# Side-chain edits in a minibinder against Cas4

Our target was the CRISPR-associated exonuclease Cas4 from Balneolaceae.

Target sequence: MNQPSPITGTEVAYYFICARKLWFFAHNIQCEQESDAVRLGKHIHETSYKREKKEVSIDGVIVVDWMDHEEKIIHEVKKSASMDKAHTWQLKYYMWYLEQKGMHIADEGSMENYPDQPEKRGYIGELNYPKLRQTERIVLSKADREELENKILPNIRKIKNRDKPPKTVEWEICKSCSYNELCYS

Starting binder sequence: MTILEEIIEDARKFNLKQLKALLDIYKILLEEYKKQGGKRAKKYVKWAKKNIFITKKAIKIRKIIDKLEN

Here is the predicted structure of the unmutated complex.
């Protein structure tokens, strides 16, 4: 039996939005409303390509919007009108994944001790929300690593391995997702 | 810090499995930046090539260290 495919950044984001959406995505099923949102999101993404492409794809598992190797910052730009947990954990997962590949990812200690010395500090994350004119700095804490390893990733695998989609509680979430934030980000 | 000092530090700091993973990530990044083109990407192509060189040399040294410690 082949190993299951790696968990993608999208799957992490969907886990925080809706377990049923995660299940459909993992089984290559799209709802009609989500397909419309995805098509509009692709159009917005294509028009933003007027600027130099900076995306980096790693193993087909994560796609980082851009990396600054001098300052050691992993950048994600979200077009969403609100900040949320799904965006934060997606970037935290990217940082964790890169650490498993051998990159030096900062923790709270190295950030406290060496904030202005990227080589000693390690990589940190940065979420940019242009519509909000907001930037959030992300440091992958020890607790974050433990939560990814012991809770988030195992729970995603449980959901992906289900024979049936999880029961939706989620009409309010589906409305918001289908028409607004993460589908258009 | 000199290139030699970086090589020795990496060989001391990482085990062989870690160094091979690090080499793999630098090779991935090299190919991604080659695809992008432009002044910024050319800078990072040079950066990736430097780190590939350093990591390859650190692997050679790590193998020697491992033999001597066994």
């Amino acid at each position: 039996m082949n190993q299951p495919s790696p968990i993608t950044g999208t799957e992490v984001a969907y886990y925080f939005i809706c377990a049923r959406k995660l299940w459909f995505f993992a089984h290559n099923i799209q709802c009609e409303q989500e397909s419309d949102a995805v098509r509009l999101g692709k159009h917005i993404h294509e028009t933003s390509y007027k600027r130099e492409k900076k995306e980096v794809s790693i193993d087909g598992v994560i796609v980082v919007d851009w990396m600054d190797h001098e300052e050691k910052i992993i950048h994600e730009v979200k077009k969403s009108a609100s900040m949320d947990k799904a965006h934060t954990w997606q970037l935290k997962y990217y940082m964790w994944y890169l650490e498993q590949k051998g990159m030096h990812i900062a923790d709270e200690g190295s950030m406290e001790n060496y904030p202005d010395q990227p080589e000693k500090r390690g990589y940190i994350g940065e979420l940019n929300y242009p519509k909000l004119r907001q930037t959030e700095r992300i440091v992958l804490s020890k607790a974050d690593r433990e939560e990814l390893e012991n809770k988030i990733l195992p729970n995603i695998r449980k959901i992906k391995n289900r024979d049936k989609p999880p029961k939706t509680v989620e009409w309010e979430i589906c409305k918001s997702c289908s028409y607004n934030e993460l589908c258009y980000s | 810090m000199t290139i030699l000092e970086e090589i020795i530090e990496d060989a001391r700091k990482f085990n062989l499995k870690q160094l091979k993973a690090l080499l793999d990530i630098y090779k991935i990044l090299l190919e991604e930046y080659k695809k992008q083109g432009g002044k910024r990407a050319k800078k990072y192509v040079k950066w990736a090539k430097k780190n590939i060189f350093i990591t390859k040399k650190a692997i050679k040294i790590r193998k020697i260290i491992d033999k001597l410690e066994n």

All the structures and outcomes that follow came from computation, and none was measured in an experiment.

## 1. A21L/Y44H

The first design, A21L/Y44H, was predicted to bind far worse than the start. On the binder's second helix, A21 had only grazed target K101. On the third, Y44 had rested against target H69 and hydrogen-bonded to its backbone. The edited binder could not be placed reliably, and either edit could have been responsible. The start remained our working design, the best so far and the basis for the next edit.

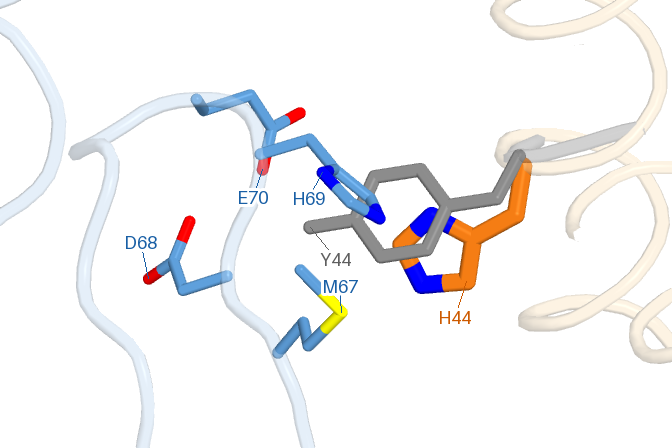
Y44H is overlaid on the earlier pose near target M67, D68, H69 and E70, with the old side chain gray, the new one orange and target residues blue. Each close-up shows one of several predicted models, with close polar atoms joined by dashes; some don't hold up in repeat predictions, and the text doesn't count them.

## 2. Q18K

With Q18K, computed binding went down sharply. Binder Q18, in helix 2, had made no consistent contact with the target, and the lysine version yielded no trustworthy complex. The edit added a positive charge, but the contacts did not explain the loss.

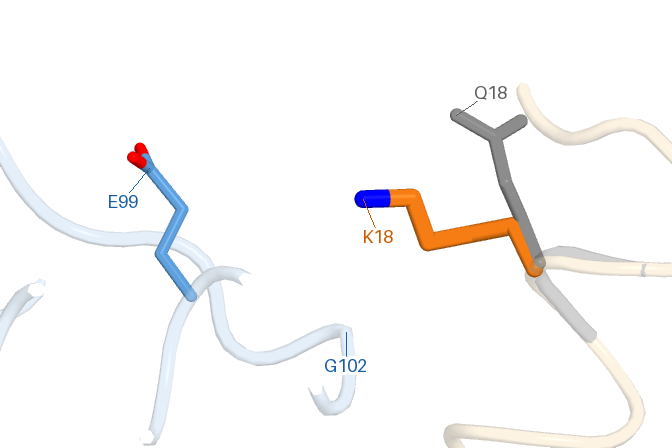
Q18K is superimposed on the earlier pose beside target E99 and G102.

## 3. Q36H

Q36H brought a large predicted loss. This helix 2 glutamine had lain against target K54 and hydrogen-bonded to the backbone of K54 and E55. With histidine, the binder had no dependable placement. Think of glutamine as an amide on a flexible arm: a stiffer ring may have been unable to reach the same backbone groups.

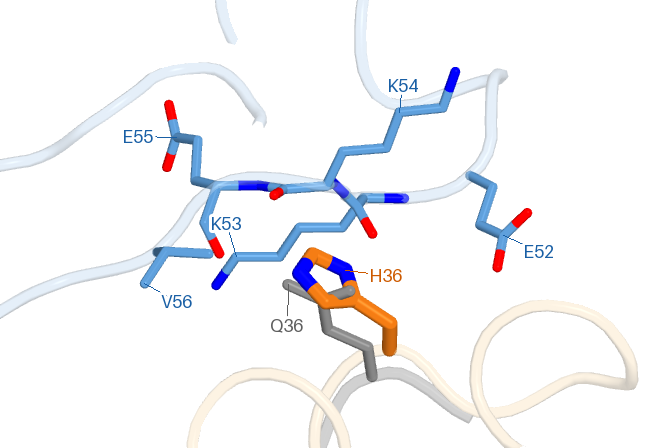
Q36H is laid onto the earlier pose alongside target residues E52 through V56.

## 4. Q18K/Y44N

The pair Q18K/Y44N was predicted to bind better, and it became the working design. Binder K18 now leaned on target G102, while N44 gave up the tyrosine's hydrogen bond and only brushed target M67 and H69. Elsewhere, binder A21 settled against target K101, and binder L22 against target M103. Binder I25 and E32 lost their packing with target I58 and S57, respectively, and binder R40 lost its hydrogen bond to the backbone of target M67.

Recall that Q18K alone had fared badly. Adding Y44N therefore made the difference when K18 was present, perhaps because a smaller side chain let the helices sit differently. Y44N was never tried alone, so we could not tell whether the lysine helped.

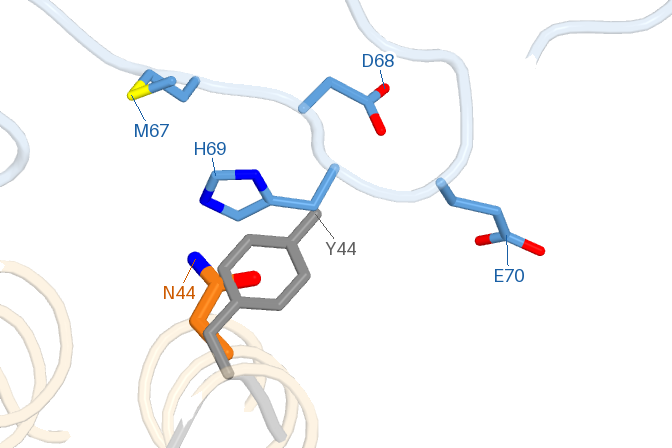
Y44N is shown with target M67, D68, H69 and E70.

## 5. A41S

Next came A41S, which was predicted to bind more weakly and was set aside. Neither side chain at this helix 3 position kept in touch with the target, so the contacts offered no explanation. Alanine favors helices more than serine does, and the cost may have arisen within the binder's own fold.

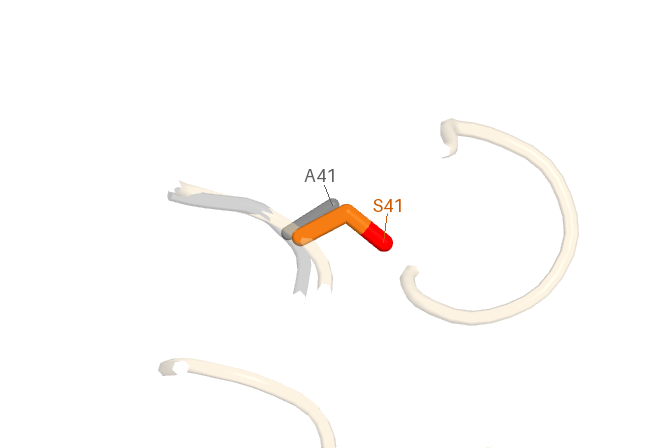
A41S appears with no target residue near enough to be drawn.

## 6. E32Q

Computed binding went up with E32Q, and the edit joined the working design. In helix 2, E32 had rested on target V56 and hydrogen-bonded to the backbone of target S57. Glutamine preserved both interactions and restored packing against S57. Notice how little changed: the reach was the same, but the negative charge was gone. A neutral amide plausibly suited this target strand better, since it can donate as well as accept hydrogen bonds and would not be repelled by nearby target E55.

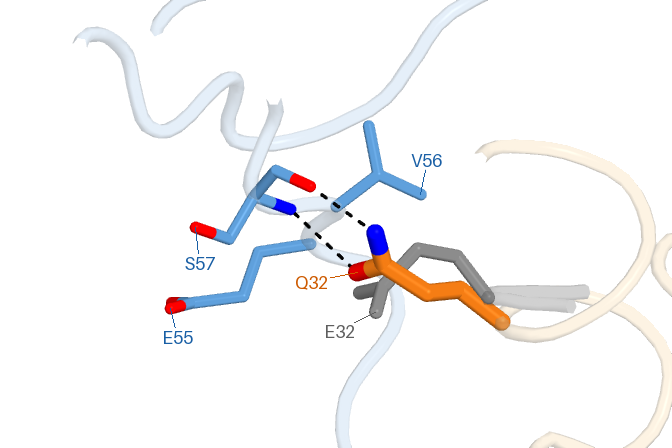
E32Q is seen beside target E55, V56 and S57.

## 7. K35Q

K35Q left computed binding about where it was. Although it sat right beside binder Q36 in helix 2, neither lysine nor glutamine engaged the target in any lasting way. The charge here seemed to matter little, and the working design kept K35.

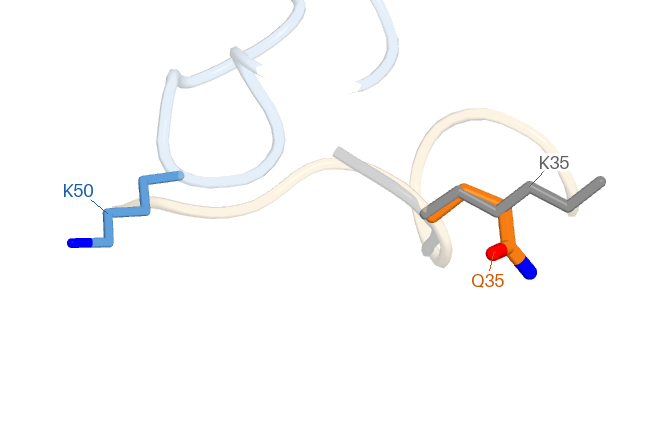
K35Q is drawn with target K50.

## 8. N44D

The design carrying N44D was predicted to bind far more weakly. Binder N44 had made only glancing contact with target M67 and H69, and with aspartate no convincing complex emerged. These side chains are almost the same size, so charge was the natural suspect. The neighboring target loop carried D68 and E70, which could have repelled another acid.

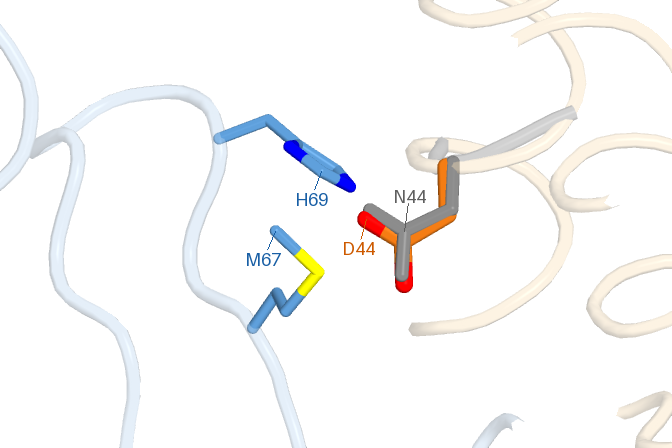
N44D is overlaid on the earlier pose near target M67 and H69.

## 9. R40Q/W47F

Together, R40Q/W47F produced a large predicted loss. Both edits lay in helix 3. Binder R40 had rested against target W66, a contact that glutamine did not maintain. At binder position 47, phenylalanine still met target H69, as tryptophan had. Losing the long arginine may have hurt, but so may shrinking the aromatic surface, and this design could not separate the two.

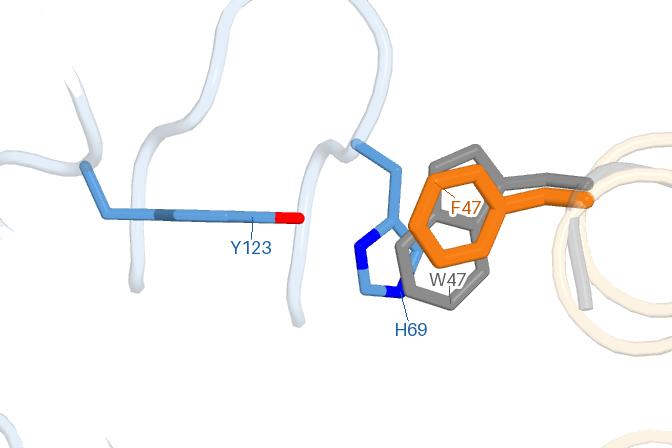
W47F is shown with target H69 and Y123.

## 10. Q32D

With Q32D, computed binding went down steeply. The binder's aspartate still touched target V56 and hydrogen-bonded to the backbone of target S57, but the packing against S57 disappeared. Glutamine had now outperformed both acids here. A reasonable reading was that this site preferred a neutral group, with aspartate's shorter reach a possible further handicap.

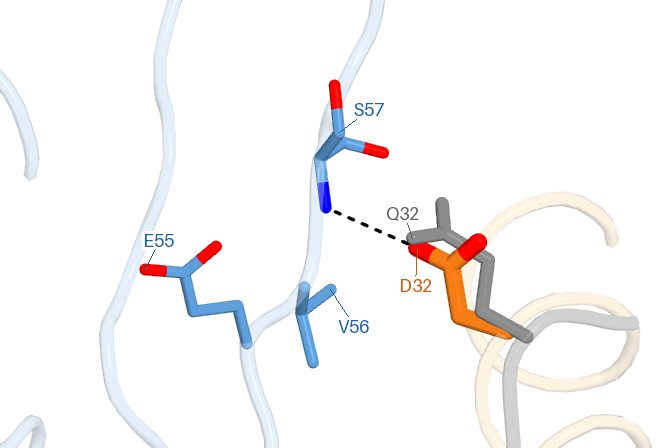
Q32D appears next to target E55, V56 and S57.

## 11. L22E

L22E was predicted to bind much worse. In helix 2, L22 had nestled against target G102 and M103, while its backbone hydrogen-bonded to that of target K101. Glutamate kept only a faint touch on G102. Around it, binder K18 traded packing against G102 for a hydrogen bond to that residue's backbone, binder I25 picked up target M103, and binder L29 let go of target V56. The likely problem was a charge, which is costly to take out of water, in a spot suited to a hydrophobic side chain.

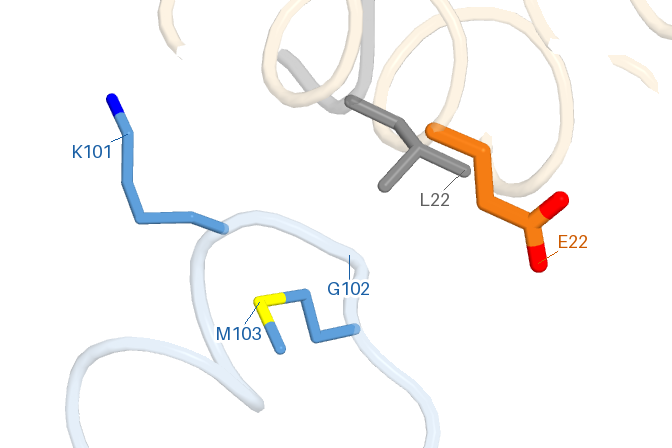
L22E is drawn with target K101, G102 and M103.

## 12. F14H/L22F

For F14H/L22F, the result was a large predicted loss. Binder F14, in the loop before helix 2, had lain against target G102, which binder L22 also contacted. The new binder's position was too uncertain to read contacts from. Phenylalanine might have crowded the leucine's site, or histidine might have been too polar for the loop position, but neither edit was tested alone.

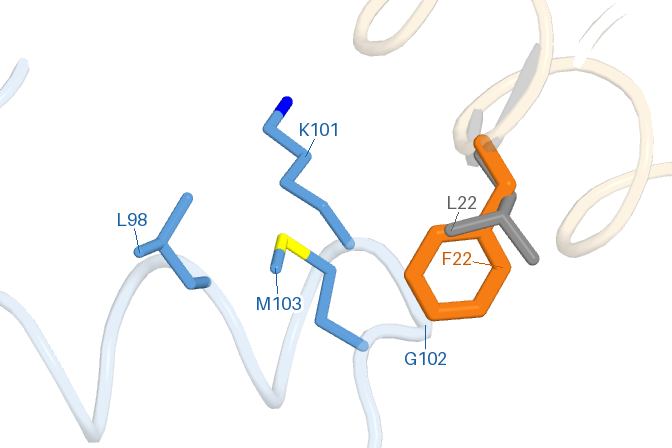
L22F is superimposed on the earlier pose among target L98, K101, G102 and M103.

## 13. F14L

F14L was predicted to bind more tightly and was carried into the working design. Where the binder's phenylalanine had pressed against target G102, leucine hardly reached it. Less contact thus came with a better prediction, which the contacts alone could not explain. Perhaps a smaller hydrophobic residue let the loop and adjoining helix settle more comfortably.

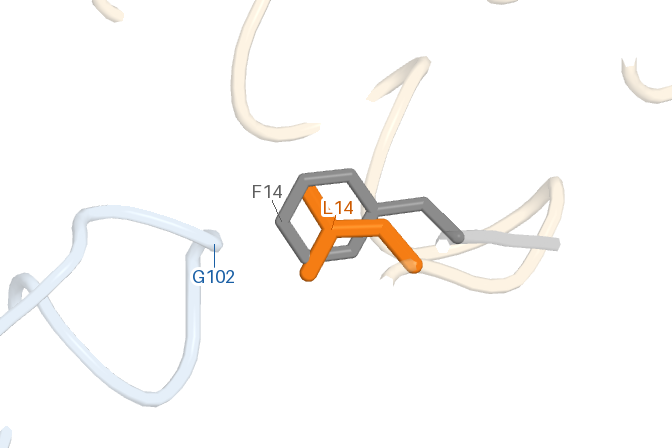
F14L is seen near target G102.

## 14. L14M

L14M made no appreciable difference to computed binding, so the working design kept leucine. Methionine made fuller contact with target G102 than leucine had, yet once again closer contact brought no advantage. This binder position appeared to accept either of these hydrophobic, non-aromatic side chains.

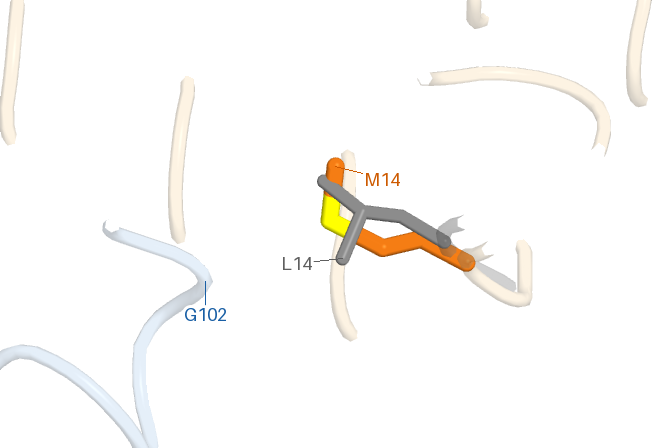
L14M is shown beside target G102.

## 15. Q32E/N44D

Computed binding went far down with Q32E/N44D. Binder E32 held none of the glutamine's contacts with target V56 and S57, and binder D44 only skimmed target H69. The disruption ran along helix 2: L29 and Y33 both lost target V56, and Q36 lost its hydrogen bond to the backbone of target K53. We could not divide the loss between the edits, although each acid had already fared worse than its amide in an earlier comparison.

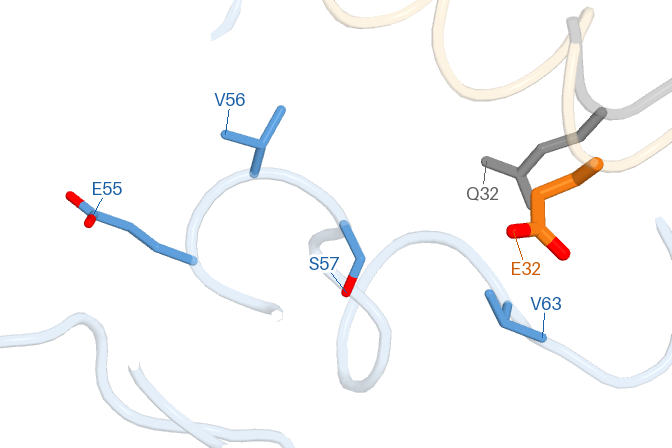
Q32E appears with target E55, V56, S57 and V63.

## 16. L14Y

The L14Y design was predicted to bind far more weakly. Tyrosine, like leucine, scarcely met target G102. Binder I25 gained contact with target M103, and binder E6 no longer sat near the like-charged target E119. Neither change looked harmful, so the contacts left this result unexplained. Still, leucine had now beaten both phenylalanine and tyrosine, suggesting that an aromatic ring fitted this loop poorly.

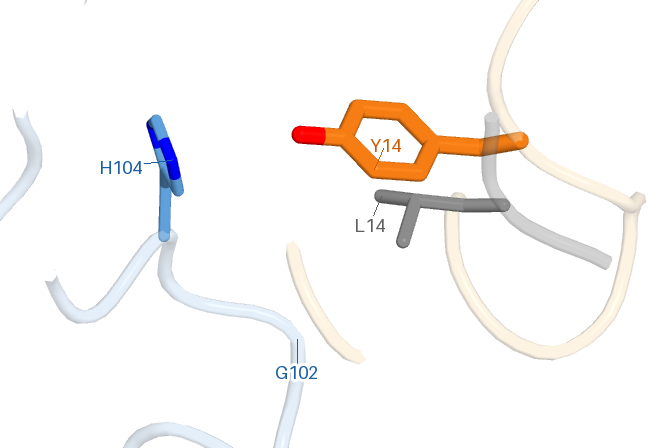
L14Y is drawn near target G102 and H104.

## 17. Y33F

Y33F gave a large predicted loss. From helix 2, Y33 had spanned target V56 and H69 and formed a hydrogen bond with the histidine. Phenylalanine lacks only the hydroxyl, yet the edited binder could not be positioned with any certainty. That pointed to the hydroxyl, probably through its bond to H69, as an important anchor.

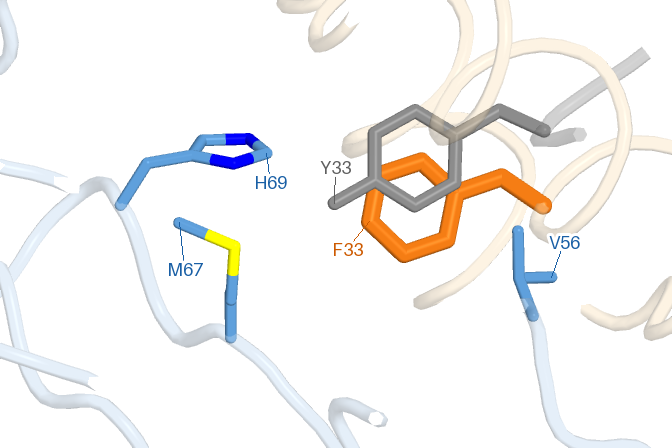
Y33F is laid onto the earlier pose beside target V56, M67 and H69.

## The best design and what the predictions favored

The best overall was design 13, which carried F14L/Q18K/E32Q/Y44N. It was predicted to bind far better than the start, with a confidently modelled interface.

Final binder sequence: MTILEEIIEDARKLNLKKLKALLDIYKILLEQYKKQGGKRAKKNVKWAKKNIFITKKAIKIRKIIDKLEN

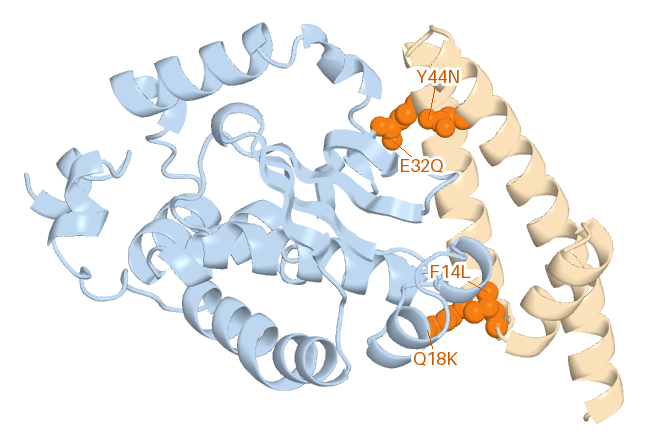
The whole final complex is shown with the target pale blue, the binder pale orange and the side chains of F14L/Q18K/E32Q/Y44N as orange spheres.

So what did this target want? In the predictions, binder helix 2 carried most of the interface. Its hydrophobic L22 met target G102 and M103, its A21 and I25 met target K101, and its I28 and L29 covered target I58 and V56. Further along, the predictions favored neutral hydrogen-bonding side chains: glutamine at binder positions 32 and 36 for the target backbone, and tyrosine at 33 for target H69.

On helix 3, binder R40 lay against target W66, binder W47 against target H69, and binder K43 formed a salt bridge with target E70, though none was tested alone. At the binder's margins, the predictions favored leucine or methionine at 14, and asparagine at 44 in company with lysine at 18.

As for what to avoid in the binder, the predictions argued against acids at 22, 32 and 44, aromatic rings at 14, histidine at 36, serine at 41, and the loss of the hydroxyl at 33.